Designing a nanobody against a Sel1 repeat protein

The target is a Sel1 repeat family protein from Alphaproteobacteria.

Target sequence, possibly a single domain: MAKLEVKYIEKHLKSADAGVADDQFRAGLLYSTGEGVPQDLVTAHKWFNLAAMNGIEEARENRAEISLDMSAQEIAKAQKLAREWIMGR

Starting nanobody, numbered sequentially: EVQLVESGGGLVQPGGSLRLSCAASGFTSSTLISIGWVRRAPGKGEELVAYIIPEIGGTWYADSVKGRFTISADISKNTAYLQMNSLRVEDTAVYYCARLRLTGLSVEGVAYWGQGTLVTVSS

The predicted pose of the binder on its target:
């Protein structure tokens, strides 16, 4: 595996938290695959949801895909985290 | 409908090179999100050879091909590539382009298979 550099990951996660749609999409990919960060499907779902709301249509498909490996409770938690992120901006 | 169409297979001498292509269609722009190559050698099971996650630049290679094969993607052409250098007889196989589930970057996690392209490495 070609290792993703820590500074690359930190840069894009910081940008996602600042509301940059493409980086929200990349954050979803990082957490869903576990490339460079421990896999966390709840966090991945949150980021794909936010990316889709910001116009990244591909994130909707990826959100649906990872949901197949998530419980209803995990999905509800991810939706709550996305709403809380929006409300705290 | 999702389609993955491989090309570039053929007969090559040991030490030679081939470049496989995988053209994807039927998805929105997410077809190349996690794409890889799986090979089936005669009398052997399936082996995941390489994958790429183009949007984040993540790549992976099986130990059997590390240093000899390079996976890449051109998102604008919705196409992934496998450059195979220093080919060996044991690389002889049918090579399948495969769309991998994000949560299962493995043969077990293949969501969509291409038709396969034959690579024969022989004198």
């Amino acid at each position: 595996m070609a290792k993703l550099e820590v500074k690359y990951i930190e840069k894009h996660l910081k940008s996602a938290d600042a509301g940059v749609a493409d980086d929200q999409f990349r954050a979803g990919l990082l957490y869903s695959t576990g490339e460079g960060v421990p896999q966390d499907l709840v966090t991945a779902h949150k980021w794909f949801n936010l990316a889709a709301m910001n116009g990244i249509e591909e994130a909707r498909e990826n959100r649906a895909e990872i949901s197949l490996d998530m419980s209803a409770q995990e999905i509800a938690k991810a939706q709550k985290l996305a709403r809380e992120w929006i409300m705290g901006r | 409908e999702v389609q993955l169409v491989e090309s570039g297979g053929g007969l090559v001498q040991p030490g030679g090179s081939l470049r496989l292509s995988c053209a994807a269609s039927g998805f929105t722009s997410s077809t190349l999100i996690s794409i890889g190559w799986v090979r089936r050698a005669p009398g052997k099971g399936e082996e995941l050879v390489a994958y790429i996650i183009p949007e984040i630049g993540g790549t992976w290679y099986a130990d059997s091909v590390k240093g000899r094969f390079t996976i890449s993607a051109d998102i604008s052409k919705n196409t992934a590539y496998l450059q195979m250098n220093s080919l060996r007889v044991e690389d002889t196989a049918v090579y399948y382009c495969a769309r991998l589930r994000l949560t299962g970057l493995s043969v077990e996690g293949v969501a969509y298979w291409g038709q396969g392209t034959l690579v024969t490495v022989s004198s």

All structures and binding outcomes here come from computed predictions rather than measurements.

1. Problem: Binder S29, in CDR1, rests against target E58. What does S29F do? Solution: Predicted affinity falls sharply, and the starting design remains the incumbent. The variant cannot be placed reliably on the target, so crowding by the ring is only a guess.

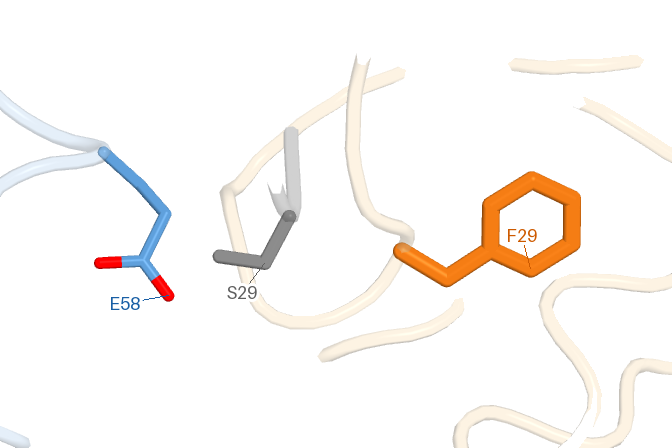
S29F overlaid on the earlier pose near target E58, with the old side chain gray, the new one orange and target residues blue. Dashes in these pictures mark polar contacts in a single prediction; the discussion ignores those that don't recur across predictions.

2. Problem: Binder L102, in CDR3, nestles among target L29, S32, T33, F48, N62 and I66, its backbone hydrogen-bonded to E65. How does L102Y fare? Solution: It ranks far worse. Tyrosine hydrogen-bonds to target D69 but leaves L29, T33, F48 and N62, suggesting that it is too large for this pocket.

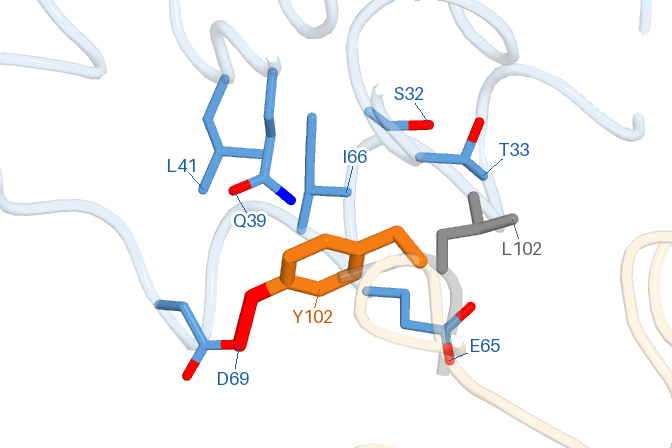
L102Y with target S32, T33, Q39, L41, E65, I66 and D69.

3. Problem: In CDR2, binder E55 lies against target F25, R26 and L29 and forms a salt bridge with R26, while binder G57 grazes target L4. What follows from E55A/G57E? Solution: Predicted affinity rises, making this the incumbent. A55 keeps only a backbone hydrogen bond to target R26, and the new glutamate brushes target L4 and Y8. Removing a charge beside hydrophobic residues may help, but neither change can be credited alone.

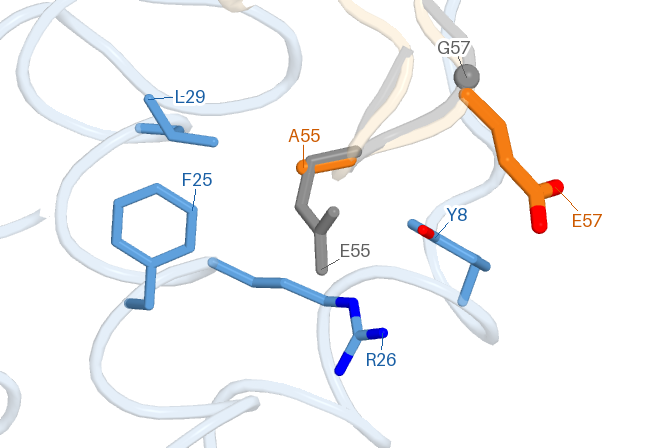
E55A/G57E with target Y8, F25, R26 and L29.

4. Problem: Binder T28, in CDR1, touches target E61, and binder L102 fills its pocket. What about T28N/L102K? Solution: The pair underperforms badly in silico. N28 hardly reaches target E61, while K102 bonds to target N62 and E65 but loses F48. Burying a charge may cost more than these bonds repay, though T28N could share the blame.

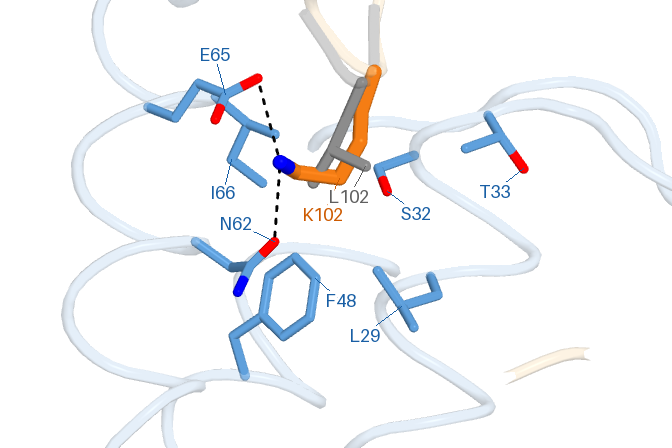
L102K amid target L29, S32, T33, F48, N62, E65 and I66.

5. Problem: Binder G58, in CDR2, only skims target L4. How does G58S compare? Solution: It is predicted to boost binding and is carried forward. Serine settles against target L4 and hydrogen-bonds to E35, probably giving the loop an anchor that glycine lacks.

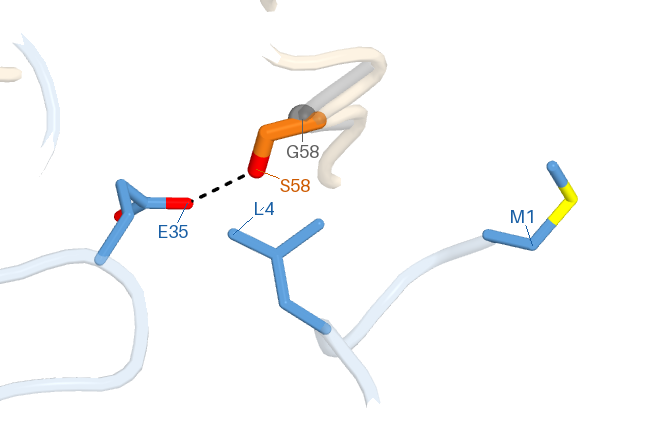
G58S with target M1, L4 and E35.

6. Problem: Binder I56, in CDR2, contacts target R26, L29, L30 and E35, with a backbone hydrogen bond to Y8. What happens with I56F? Solution: Predicted affinity is much lower. The ring meets target L4, L29 and L30, but the loop's backbone bonds to target Y8 and R26 disappear, suggesting that the added bulk displaces it.

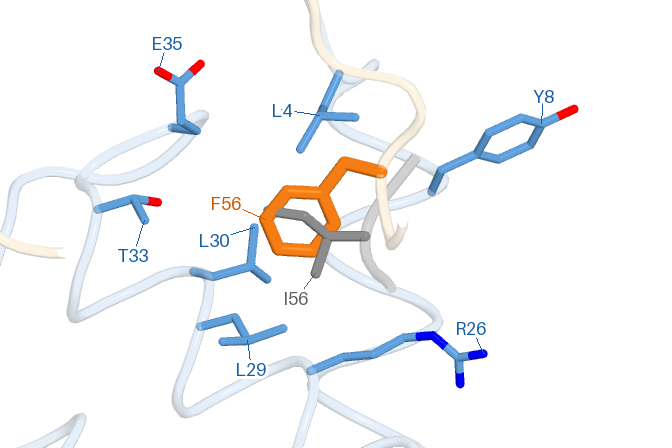
I56F with target L4, Y8, R26, L29, L30, T33 and E35.

7. Problem: Binder I33, in CDR1, leans on target F25 and L29. What does I33T bring? Solution: It outperforms the incumbent in silico and replaces it. Threonine hydrogen-bonds to target E58 and N62, and binder S29, S30 and A55 gain packing. A small hydroxyl side chain seems to suit this polar edge of the hydrophobic patch.

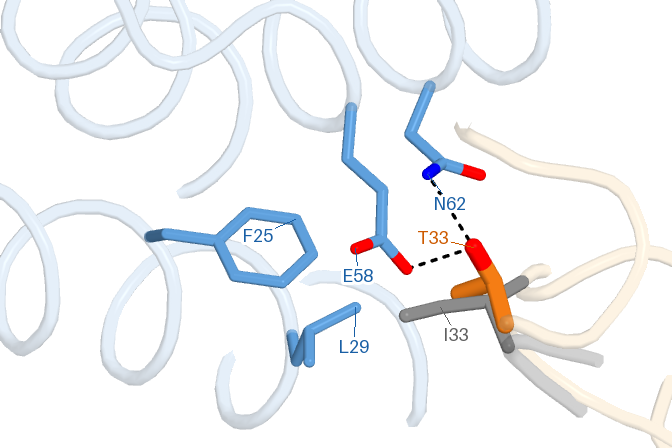
I33T with target F25, L29, E58 and N62.

8. Problem: Binder S29 now touches target E57 and E58, its backbone bonded to E61. How does S29L rank? Solution: It ranks far worse. Leucine finds no lasting contact, and binder T28 and S30 lose their hydrogen bonds to target E61. As with phenylalanine, size is the likely difficulty.

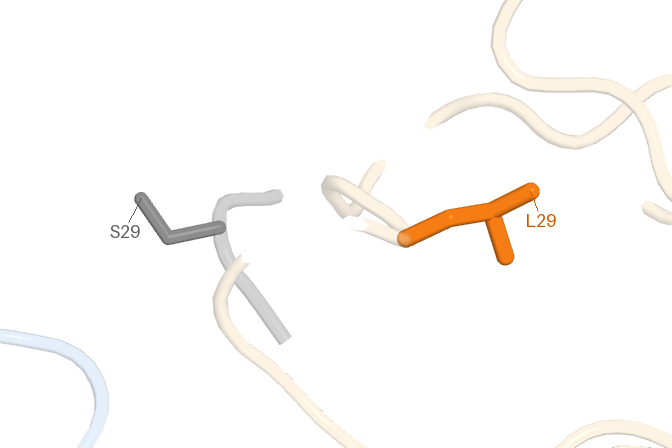
S29L, with the old binder overlaid on the new pose.

9. Problem: Binder L102 reaches target F48 and I66 within its pocket. What is the effect of L102T? Solution: Predicted affinity is about the same, and leucine stays. Threonine touches target T33 and hydrogen-bonds to S32, while binder T103 gains a backbone bond to target Q39. These polar contacts may offset the lost packing.

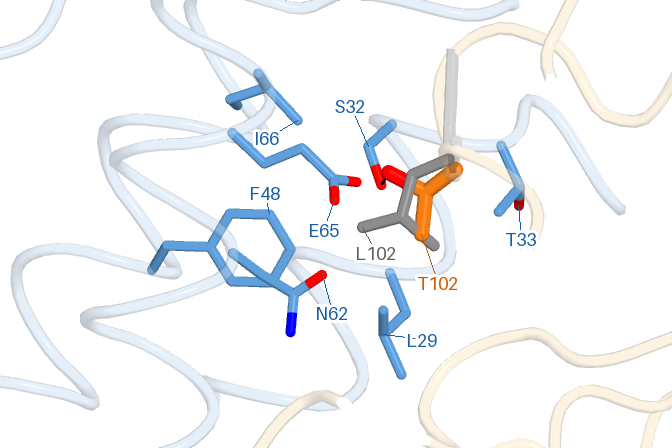
L102T amid target L29, S32, T33, F48, N62, E65 and I66.

10. Problem: Binder A55 sits against target F25, its backbone bonded to R26. What does A55S do? Solution: The design ranks about level with the incumbent, so alanine remains. Serine makes the same contacts, and its hydroxyl apparently adds little.

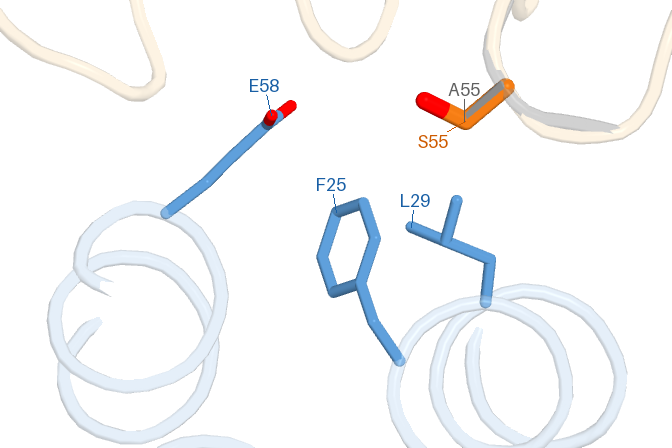
A55S with target F25, L29 and E58.

11. Problem: Binder L105, in CDR3, rests on target T33. How does L105R fare? Solution: It is predicted to diminish binding greatly. No dependable pose emerges, so contacts cannot explain the result, though a long, charged side chain may be a poor substitute for nonpolar packing.

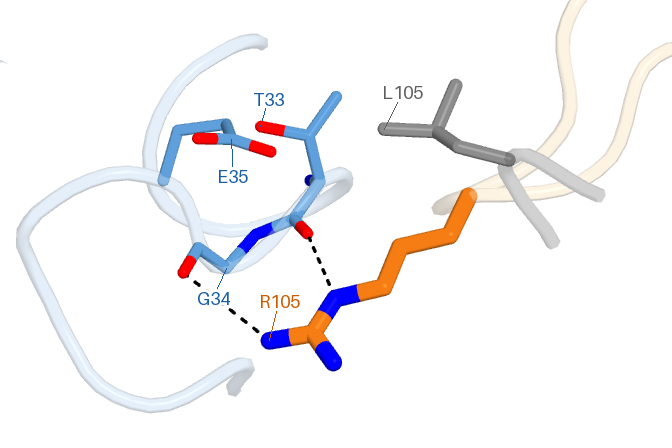
L105R with target T33, G34 and E35.

12. Problem: Binder T33 hydrogen-bonds to target E58 and N62, while binder I56 contacts target Y8, R26, L29 and L30. What comes of T33K/I56F? Solution: Predicted affinity falls steeply. K33 forms a salt bridge with target E65, but F56 lacks the bond to target Y8, and binder S29 loses its packing. I56F alone is damaging in design 6, so lysine's share is unclear.

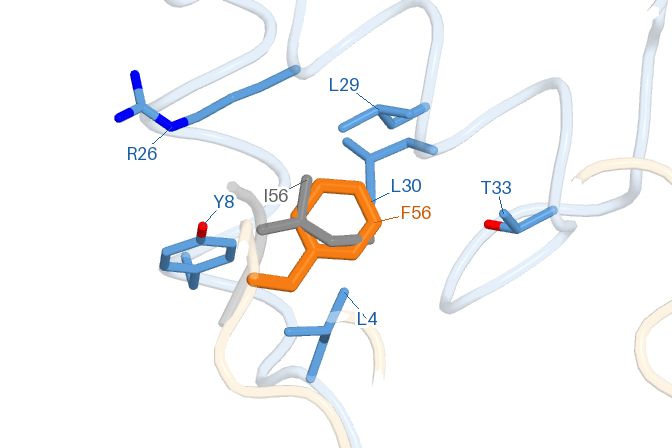
I56F with target L4, Y8, R26, L29, L30 and T33.

13. Problem: Binder E57 lies against target Y8. What if E57D shortens it? Solution: Predicted affinity holds roughly steady, and glutamate is retained. Aspartate hydrogen-bonds to target Y8 instead, seemingly an even trade.

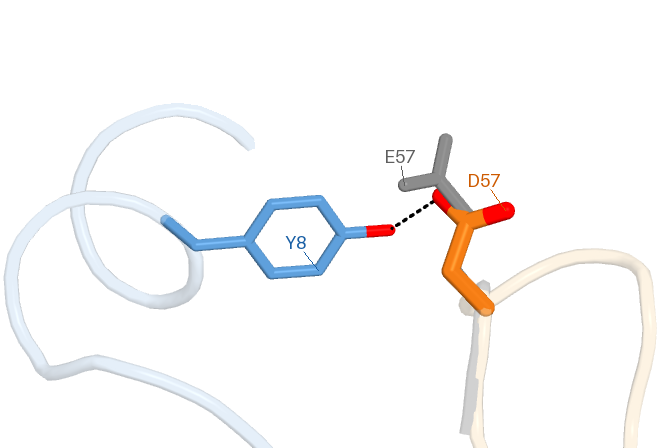
E57D beside target Y8.

14. Problem: Binder R99, in CDR3, hydrogen-bonds to target N62 and forms a salt bridge with E65. How does R99Y compare? Solution: It underperforms in silico. Tyrosine hydrogen-bonds to target E65 but cannot pair with its charge, the likely cost. The CDR1 bonds to target E61 also rearrange.

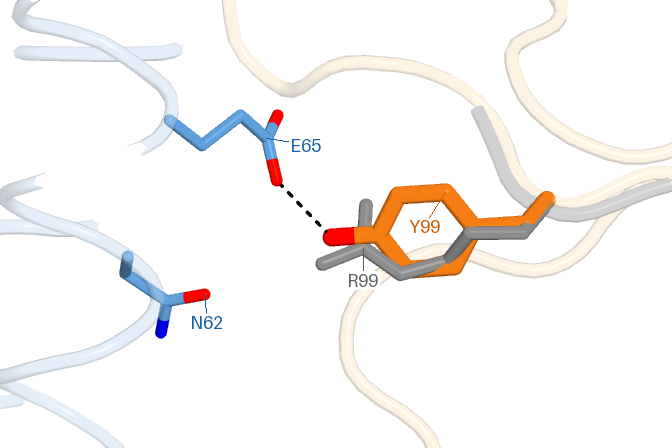
R99Y with target N62 and E65.

15. Problem: Binder S58 hydrogen-bonds to target E35. What follows from S58R? Solution: The ranking is essentially unchanged, and serine stays. Arginine forms a salt bridge with target E35 and bonds to the backbone of A2. The cost of immobilizing a long side chain may cancel these gains.

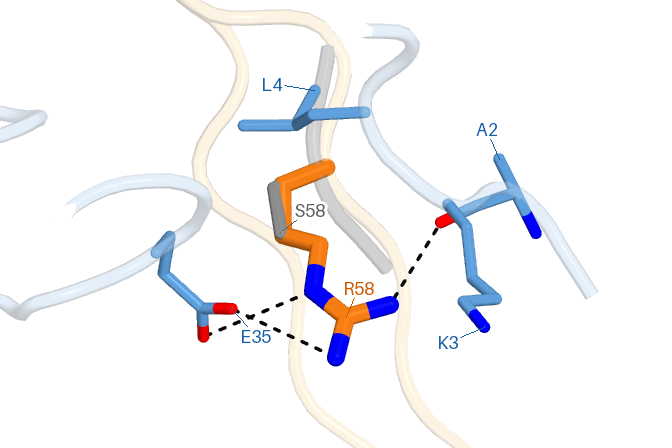
S58R with target A2, K3, L4 and E35.

16. Problem: Binder V107 and V110, in CDR3, have no persistent contact with the target. What does V107I/V110I do? Solution: Predicted affinity stays much the same, and the incumbent stands. Neither isoleucine engages the target, which probably explains the indifference.

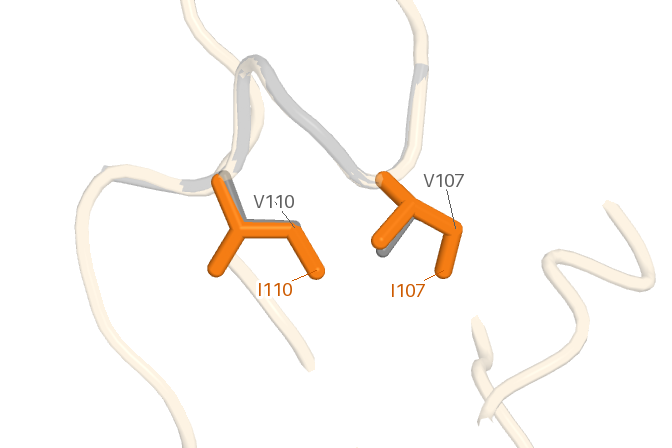
V107I/V110I, with no target residue near enough to draw.

17. Problem: Binder T33 hydrogen-bonds to target E58 and N62. What happens with T33A? Solution: Predicted affinity is lower, so threonine is kept. Alanine merely grazes both partners, and binder R99 loses its bond to target N62. Together with design 7, this suggests that threonine's advantage lies in its hydroxyl more than its small size.

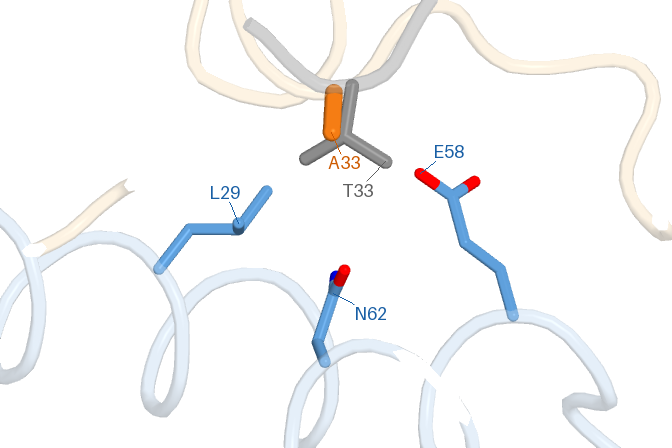
T33A with target L29, E58 and N62.

The best overall is design 7, which carries I33T/E55A/G57E/G58S. It ranks far better than the start, and its interface is predicted with confidence.

Final sequence: EVQLVESGGGLVQPGGSLRLSCAASGFTSSTLTSIGWVRRAPGKGEELVAYIIPAIESTWYADSVKGRFTISADISKNTAYLQMNSLRVEDTAVYYCARLRLTGLSVEGVAYWGQGTLVTVSS

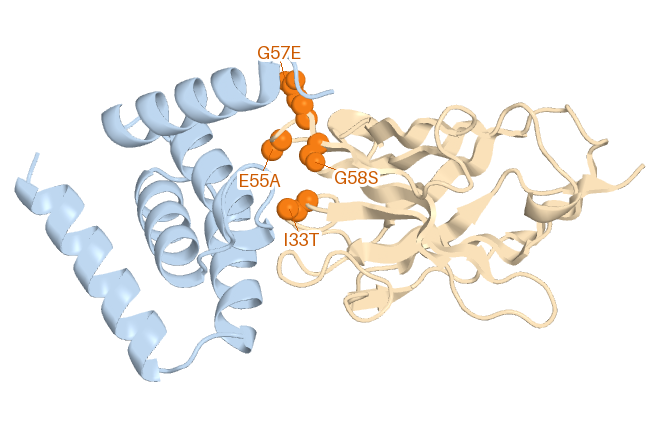
The final complex, with the target pale blue, the binder pale orange and side chains that differ from the start as orange spheres.

The predictions favor a binder that meets this target's helices with compact nonpolar side chains and offers polar partners to the surrounding acidic residues. In CDR1, that means a small serine at 29, which lets T28, S29 and S30 bond to target E61, and a threonine at 33 for target E58 and N62.

In CDR2, they favor isoleucine at 56 against target L29 and L30, with the loop's backbone bonded to target Y8 and R26. Alanine or serine serves at 55, alongside either acidic residue at 57, and position 58 benefits from a hydrogen-bond donor for target E35, whether serine or arginine.

In CDR3, the preferred pattern pairs R99 with target E65, T103 with target D69 and L105 with target T33, while leucine or threonine suits position 102. The changes to avoid are bulk at 29, an aromatic ring at 56 or 102, loss of the charge at 99, arginine at 105 and possibly lysine at 102. An added salt bridge does not by itself ensure higher predicted affinity.